Fitting a nanobody to a MarR family regulator

How does a small binder grip a surface crowded with charge? Our site, on a MarR family winged helix-turn-helix transcriptional regulator from Pseudomonadota, mixes glutamates and arginines with a few nonpolar side chains. Water already serves those charges well, so a nanobody must offer something in return for covering them.

Here is the target: MNQIDEINSLLSQNISLYDQWARAQGISYNMLAVLYGVSCYEGCTQKMIGERWGLPKQTVFSVCRQLKDKGWLDFEQADGDKREKLLHFTTQGRAAAEPIVDRLKAIETAVIGQVGAAEMENFINHLQRLNRITAQVIAQG

Here is the starting nanobody: EVQLVESGGGLVQTGDSLRLSCAASGSISGIMSSAWFRQAPGKQRELVARVYSPTFTVYADFAKVRFTISRDTAKQTVYLQMSSLRPEDTAVYYCAVRNLLDTYWGQGTQVTVSS

Predicted complex (target, then binder):
């Protein structure tokens, strides 16, 4: 066990908390990622969800296809981007997703409030620096 | 290299309003949030406000009532509307844009509020 192993374990535990919460809502973590992304991201695409949630392209595609088949999602051509489609909820999809996403946002707001906005900024800065250095070290090898 | 350029600072009187703007010189991919920070003489840089989306913003306590952050994602522009300015708001104001790997900073714009 070293410090890199410890931080990765802590990050994995944080993800596991939200995975457990999603199951309590009756959905998978992957489903939660798509519902949250479509609800909250400006100009939401499948690529954006995959990058921000660390999910494989095929995983995101599969969930989005499932939601489209259920009549919850529509796809729309992005302005000036021929390779990416914007994701939007149908009326039915928004009604189904909104209660779950609103509860998650309330949890996130409470956690940020209890940790403190300044402390959250410091934590994010340290993670970005760690990732930048890690990428540099790997590129040197 | 993409640069962030702040504008709208200056010398104003107590009680005045100012609107700060920040624009990117080129495209920054994967923007997650945009923010304003400030640094008064002899103090550390502190968050003023951060916007993630039209419905998700974070404000420092001193800014919650008097300042409003907004963003035009199509133009990659972020704004800070400051009202009821006080001498203690005197600082250099910095724009920041964050994606997964990097935070981009502007050079700052001076705001000076006289009595």
């Amino acid at each position: 066990m070293n410090q890199i192993d410890e931080i990765n374990s802590l990050l994995s535990q944080n993800i596991s908390l939200y995975d457990q919460w999603a199951r309590a809502q009756g959905i998978s973590y992957n489903m939660l990622a798509v519902l949250y992304g479509v609800s909250c991201y400006e100009g939401c695409t499948q690529k954006m969800i995959g990058e921000r949630w660390g999910l494989p392209k095929q995983t995101v595609f599969s969930v989005c296809r499932q939601l489209k088949d259920k009549g919850w999602l529509d796809f729309e051509q992005a302005d000036g981007d021929k390779r990416e489609k914007l994701l939007h909820f149908t009326t039915q999809g928004r009604a189904a997703a909104e209660p779950i996403v609103d509860r998650l946002k309330a949890i996130e707001t409470a956690v940020i409030g209890q940790v403190g906005a300044a402390e959250m900024e410091n934590f994010i800065n340290h993670l970005q620096r760690l990732n930048r250095i890690t990428a540099q070290v790997i590129a040197q090898g | 290299e993409v640069q962030l350029v702040e504008s709208g600072g200056g010398l104003v009187q107590t009680g005045d309003s100012l609107r700060l703007s920040c624009a990117a010189s080129g495209s920054i991919s994967g923007i997650m949030s945009s923010a304003w920070f400030r640094q008064a003489p002899g103090k550390q840089r502190e968050l003023v406000a951060r916007v993630y989306s039209p419905t998700f913003t974070v404000y420092a306590d001193f800014a919650k009532v008097r300042f409003t952050i907004s963003r035009d994602t199509a133009k990659q522009t972020v704004y800070l509307q400051m009202s009821s300015l006080r001498p203690e708001d005197t600082a250099v104001y910095y724009c920041a844009v964050r994606n997964l790997l990097d935070t981009y900073w502007g050079q700052g714009t001076q705001v000076t509020v006289s009595s």

Structures and outcomes alike are computed, with each effect inferred from a predicted interface rather than measured. Numbering runs sequentially along each chain, not by an antibody scheme. Each mutant is compared with the best so far, the working design, and every swap is in the binder.

We begin with Gly30 to Asp and Arg98 to Lys. In CDR1, Gly30 grazes the target's Arg52; in CDR3, Arg98 salt-bridges target Glu121 and lies against Ile124 and Gln128. So edited, the binder is predicted to bind about as strongly, and we keep the original. Lys98 trades its bridge for a hydrogen bond to target Asn125. Asp30 pairs with Arg52 but sits near the target's negative Glu51, so gains and costs may cancel.

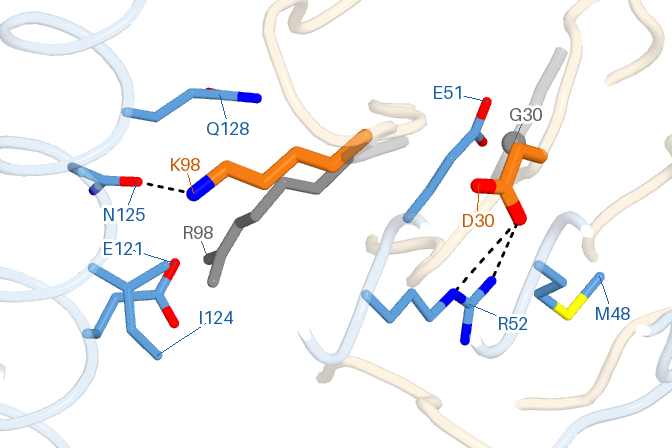
Arg98 to Lys and Gly30 to Asp, old side chains gray and new orange, with target residues including Glu51, Arg52 and Glu121 in blue. Only one of the repeated predictions is pictured each time, with dashes for its possible hydrogen bonds; the text follows the consensus of the predictions, so the two can differ.

Next come Pro54 to Ala, Val58 to Ile and Arg98 to His. In CDR2, Pro54 rests on target Glu42 and Val58 skims Ala117. The change is predicted to hurt binding badly. No reliable pose emerges, though histidine, short and mostly neutral, is plausibly a poor partner for target Glu121.

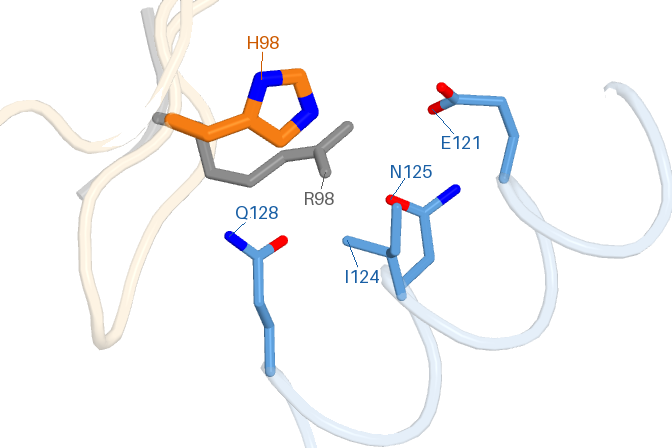
Arg98 to His, beside target Glu121, Ile124 and Gln128.

Now take Ile31 to Val and Arg98 to Leu. Ile31 hydrogen-bonds through its backbone to target Arg52. Compared with the working design, this mutant shows a large loss of predicted affinity. Its placement is uncertain; leucine might imitate arginine's greasy stem, but cannot supply its charge.

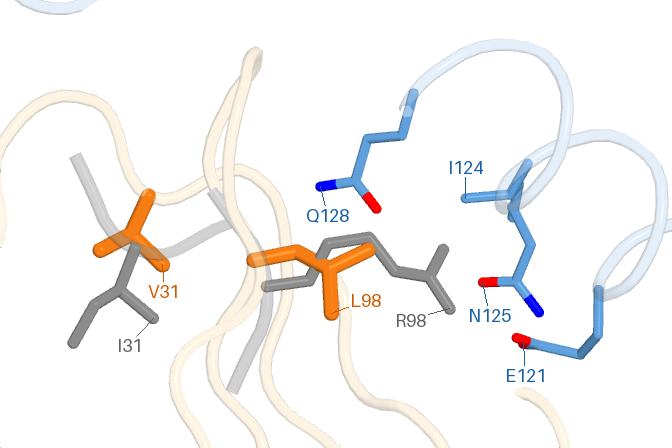
Arg98 to Leu and Ile31 to Val, with target Glu121 and Ile124.

Consider Gly30 to Arg, Ser53 to Gly and Pro54 to Lys. Ser53 brushes target Cys40 and Glu42, beside the proline. This mutant is predicted to bind more strongly, and it becomes the working design. Arg30 bridges to target Glu51, Lys54 hydrogen-bonds to the backbone of target Ser39 and Cys40, and binder Phe56 meets target Ile112. Proline lacks a backbone NH, so replacing it beside a flexible glycine may help the loop fit.

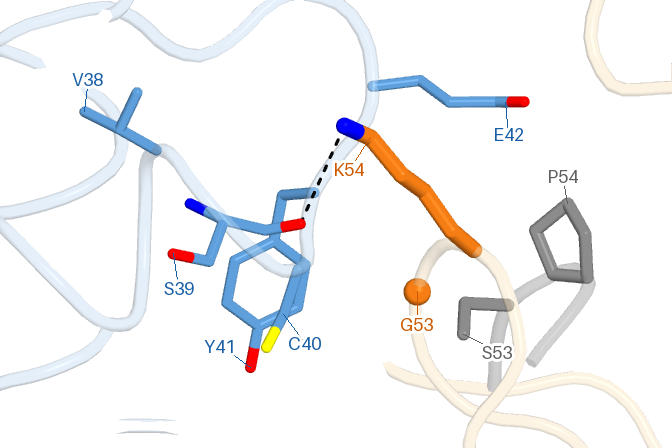
Pro54 to Lys and Ser53 to Gly, against target Val38 through Glu42.

We then try Ile31 to Ala, Leu101 to Ala and Thr103 to Ser. Leu101 touches target Asn131 and bonds through its backbone to Arg132, while Thr103 hydrogen-bonds to target Gln128. Predicted binding improves, and all three swaps carry forward. Ala31 keeps the backbone bond to target Arg52, which binder Arg30 now also bonds, giving up its salt bridge. Ala101 and Ser103 make only faint contact, so the contacts do not explain the gain.

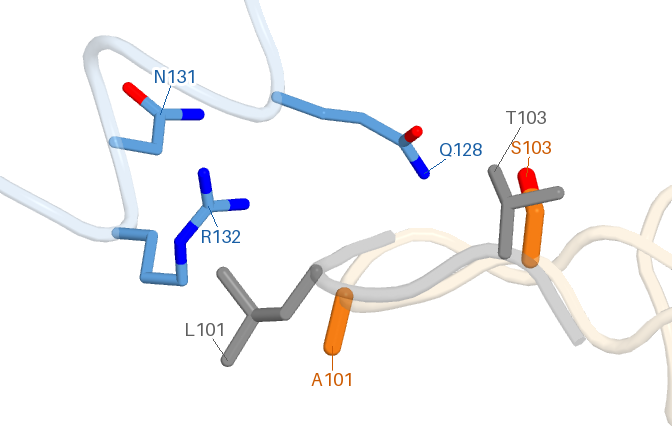
Leu101 to Ala and Thr103 to Ser, near target Gln128, Asn131 and Arg132.

The next mutant combines Arg30 to Asp, Val58 to Thr and Arg98 to Ser. Val58 now sits against target Ile112 and Ala117. Once these swaps are made, the modelled interaction is severely undermined. No pose is trustworthy, but a lost salt bridge and a hydroxyl on a nonpolar patch could both contribute.

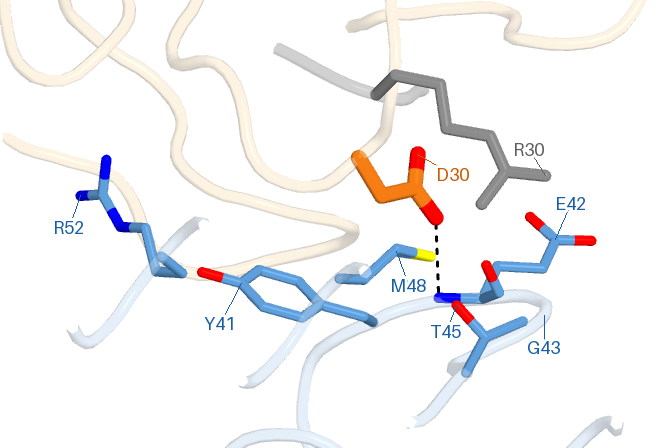
Arg30 to Asp, near target Glu42, Met48 and Arg52.

Take Ser29 to Asn and Arg50 to Trp. Ser29 grazes target Glu42 and Arg52, while Arg50 supplies a second salt bridge to target Glu121. With these swaps, the binder is expected to bind far less strongly. Neither newcomer holds a steady contact, and binder Leu47, Lys54 and Phe56 all lose interactions. A bulky neutral ring in place of a paired charge may shift the whole interface.

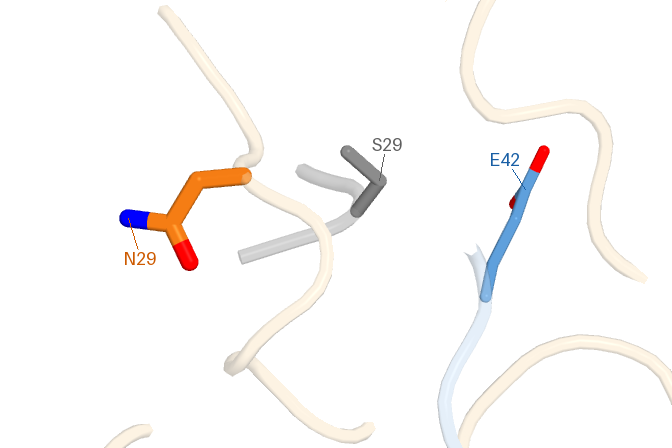
Ser29 to Asn, with target Glu42.

What about Lys54 to Pro and Ala101 to Leu? Lys54 bonds to target Ser39 and Cys40, and Ala101 hardly reaches target Gln128. The change hurts predicted binding. Leu101 regains target Asn131, but Pro54 merely leans on target Glu42, suggesting that the lost backbone bonds matter.

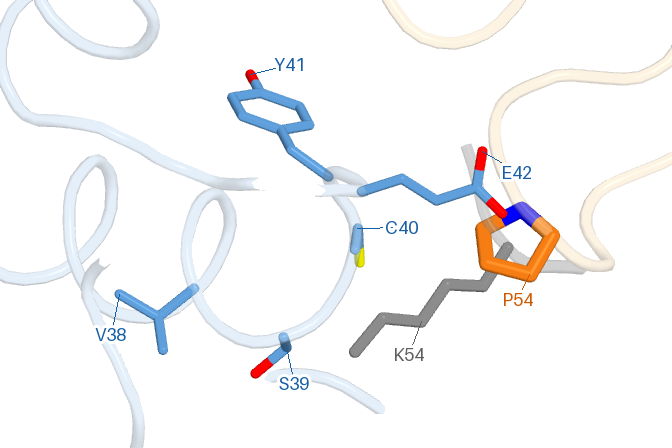
Lys54 to Pro, beside target Ser39, Cys40 and Glu42.

Now come Arg30 to Gly and Thr55 to Ser. Arg30's backbone bonds to target Arg52, and Thr55 skims target Lys105. Against the working design, this mutant gains predicted affinity, and we adopt it. Neither new residue keeps a steady contact, but binder Met32, Thr73 and Ala101 gain interactions with target Arg52, Glu42 and Arg132, respectively. Smaller side chains may let the loops settle.

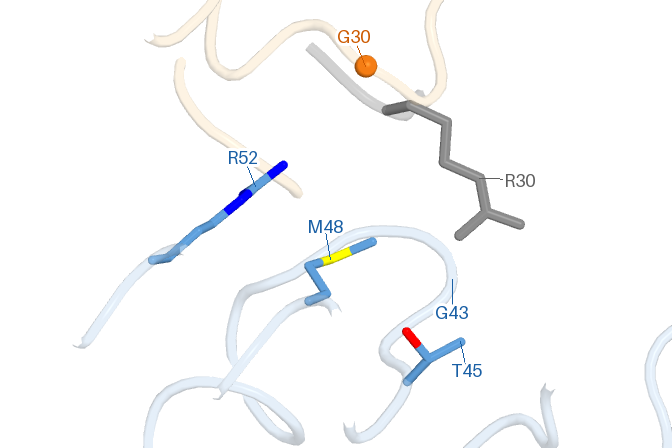
Arg30 to Gly, near target Met48 and Arg52.

Arg50 to Thr and Arg98 to Asn together replace both salt-bridge partners of target Glu121. This mutant is expected to bind far more weakly. It finds no dependable pose, probably because short, neutral side chains leave that carboxylate uncompensated.

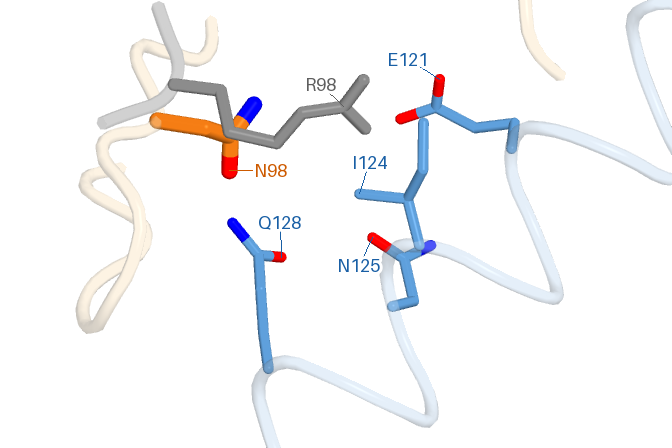
Arg98 to Asn, with target Glu121, Ile124 and Gln128.

Next are Ser29 to Asn, Phe56 to Tyr and Leu100 to Phe. Ser29 is peripheral, Phe56 nestles among target Lys105, Glu108 and Ile112, and Leu100's backbone bonds to target Gln128. Computed binding worsens sharply. Tyr56 exchanges that packing for a hydrogen bond to target Thr109, Phe100 loses the backbone bond, and binder Val58 leaves its patch. One new bond seems poor payment for so much packing.

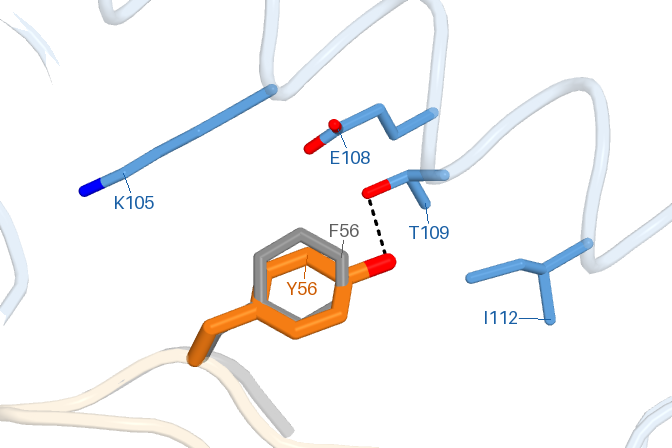
Phe56 to Tyr, among target Lys105, Glu108, Thr109 and Ile112.

Consider Gly53 to Ser, Leu100 to Gly and Ala101 to Leu. Gly53 lies lightly against target Cys40 and Glu42; the other two bond through their backbones to target Gln128 and Arg132. With these swaps made, the predicted interaction is greatly weakened. CDR3 gains contacts, yet binder Ala31 and Lys54 lose hydrogen bonds, as though tightening one loop dislodges the others.

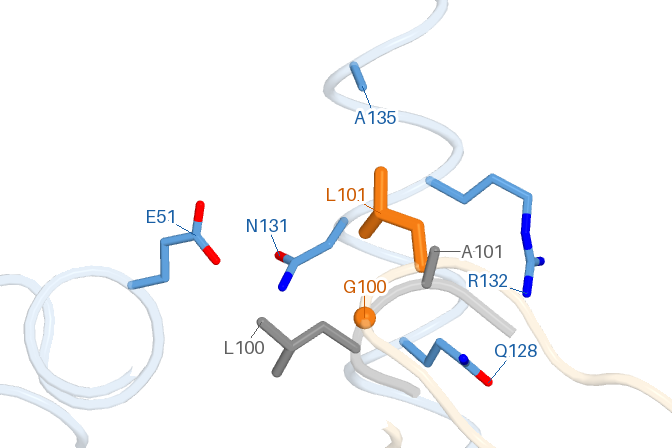
Ala101 to Leu and Leu100 to Gly, near target Gln128, Asn131 and Arg132.

Suppose we make only Gly53 to Ser and Ala101 to Leu, from the same starting contacts. The binder is again predicted to bind far less strongly, so the loss does not require glycine at 100. Leu101 reaches target Asn131, but binder Lys54 loses its backbone bond to target Cys40. Added bulk at either position could be responsible.

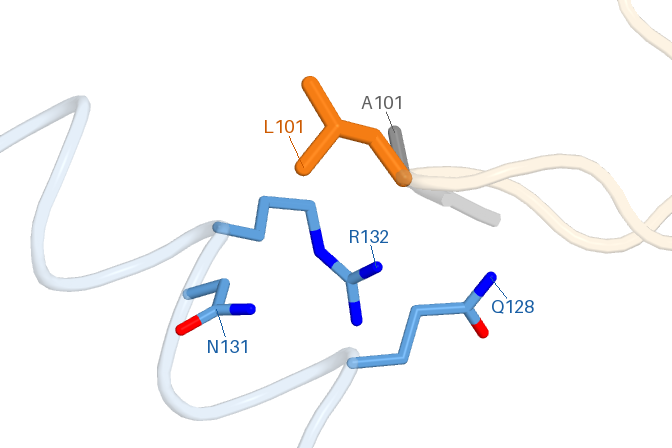
Ala101 to Leu, beside target Gln128, Asn131 and Arg132.

Another mutant carries Ser29 to Phe, Lys54 to Pro and Arg98 to Tyr. Ser29 grazes target Arg52, Lys54 now engages target Val38 through Tyr41, and Arg98 still bridges to Glu121. The change is computed to hurt binding greatly. With no credible pose, we can only suspect that two anchors go at once.

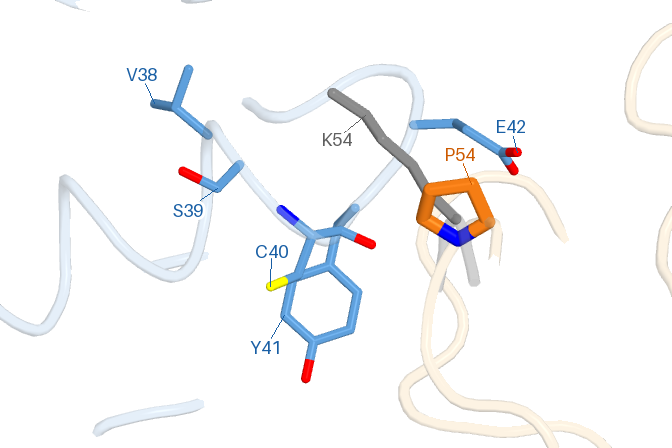
Lys54 to Pro, against target Val38 through Glu42.

Now try Tyr59 to Ile and Arg98 to Thr. Tyr59 just reaches target Ala117, a helical turn from Arg98's partner Glu121. Relative to the working design, predicted affinity falls. Ile59 has no stable contact, Thr98 only brushes target Gln128, and binder Leu100 loses its bond there. Threonine probably lacks both the reach and the charge.

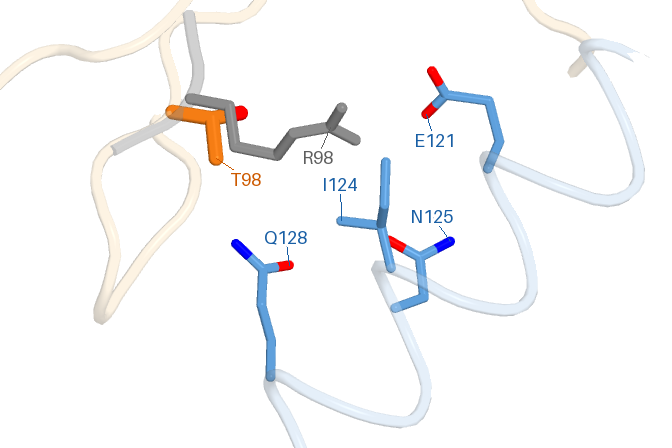
Arg98 to Thr, with target Glu121, Ile124 and Gln128.

Then come Gly53 to Ala, Val58 to Ile and Ser103 to Ala. Val58 covers target Ile112 and Ala117; the other two make glancing contacts. This mutant is expected to show weaker binding. Ile58 keeps only Ile112 and Ala53 presses on target Glu42, while binder Lys54 and Phe56 lose contacts. Even extra methyl groups may crowd CDR2.

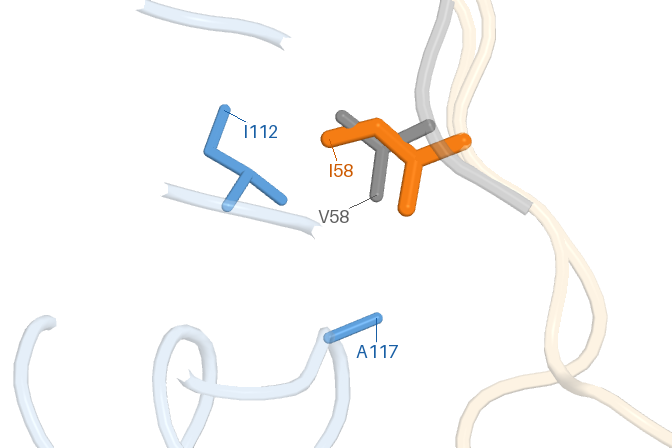
Val58 to Ile, beside target Ile112 and Ala117.

Take Lys54 to Arg, Phe56 to Gly and Ala101 to Leu, at positions that engage the target around Cys40, Ile112 and Arg132, respectively. Modelled binding worsens greatly. Arg54 lies on target Glu42 without the backbone bonds, Gly56 holds nothing, and Leu101 touches target Asn131. Losing the ring and the bonds likely costs more than leucine returns.

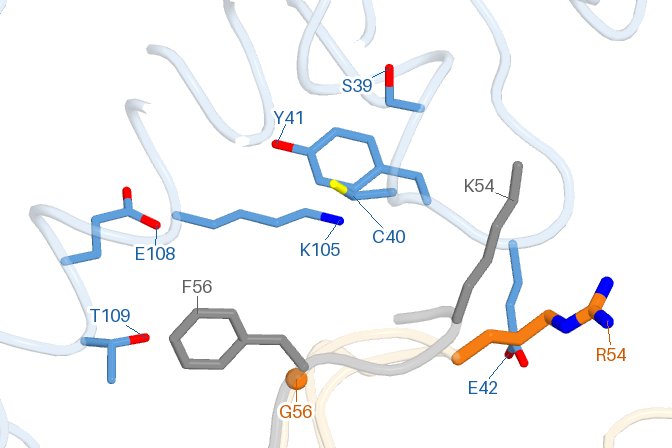
Lys54 to Arg and Phe56 to Gly, with target Cys40, Glu42, Lys105 and Glu108.

The best design overall therefore carries Ile31 to Ala, Ser53 to Gly, Pro54 to Lys, Thr55 to Ser, Leu101 to Ala and Thr103 to Ser, with glycine restored at 30. It is predicted to bind far better than the starting nanobody, through a confidently modelled interface.

Here is its sequence: EVQLVESGGGLVQTGDSLRLSCAASGSISGAMSSAWFRQAPGKQRELVARVYGKSFTVYADFAKVRFTISRDTAKQTVYLQMSSLRPEDTAVYYCAVRNLADSYWGQGTQVTVSS

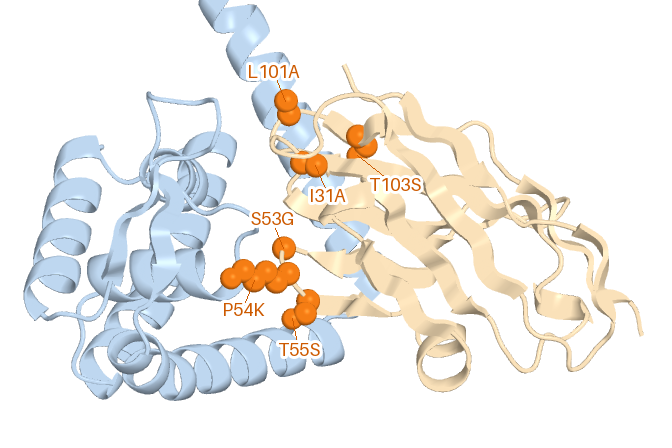
The final complex, target pale blue and binder pale orange, with side chains that differ from the start as orange spheres.

So what does this target want? The swaps always come in groups, so individual credit is tentative. The predictions favor long, positive side chains at binder positions 50 and 98, facing target Glu121. Arginine serves at both, and the only mutant that replaces Arg98 without a predicted loss carries lysine. They favor binder Lys54 bonding to the backbone of target Val38 through Cys40, and nonpolar Phe56 and Val58 covering target Ile112.

Around these anchors, they favor small binder residues, especially Gly53 and Ala101, while the CDR1 and CDR3 backbones bond to target Arg52, Gln128 and Arg132. They argue against neutral replacements for the two arginines, proline at 54, a polar or missing ring at 56, and extra bulk that gains a local contact while costing CDR2 its fit.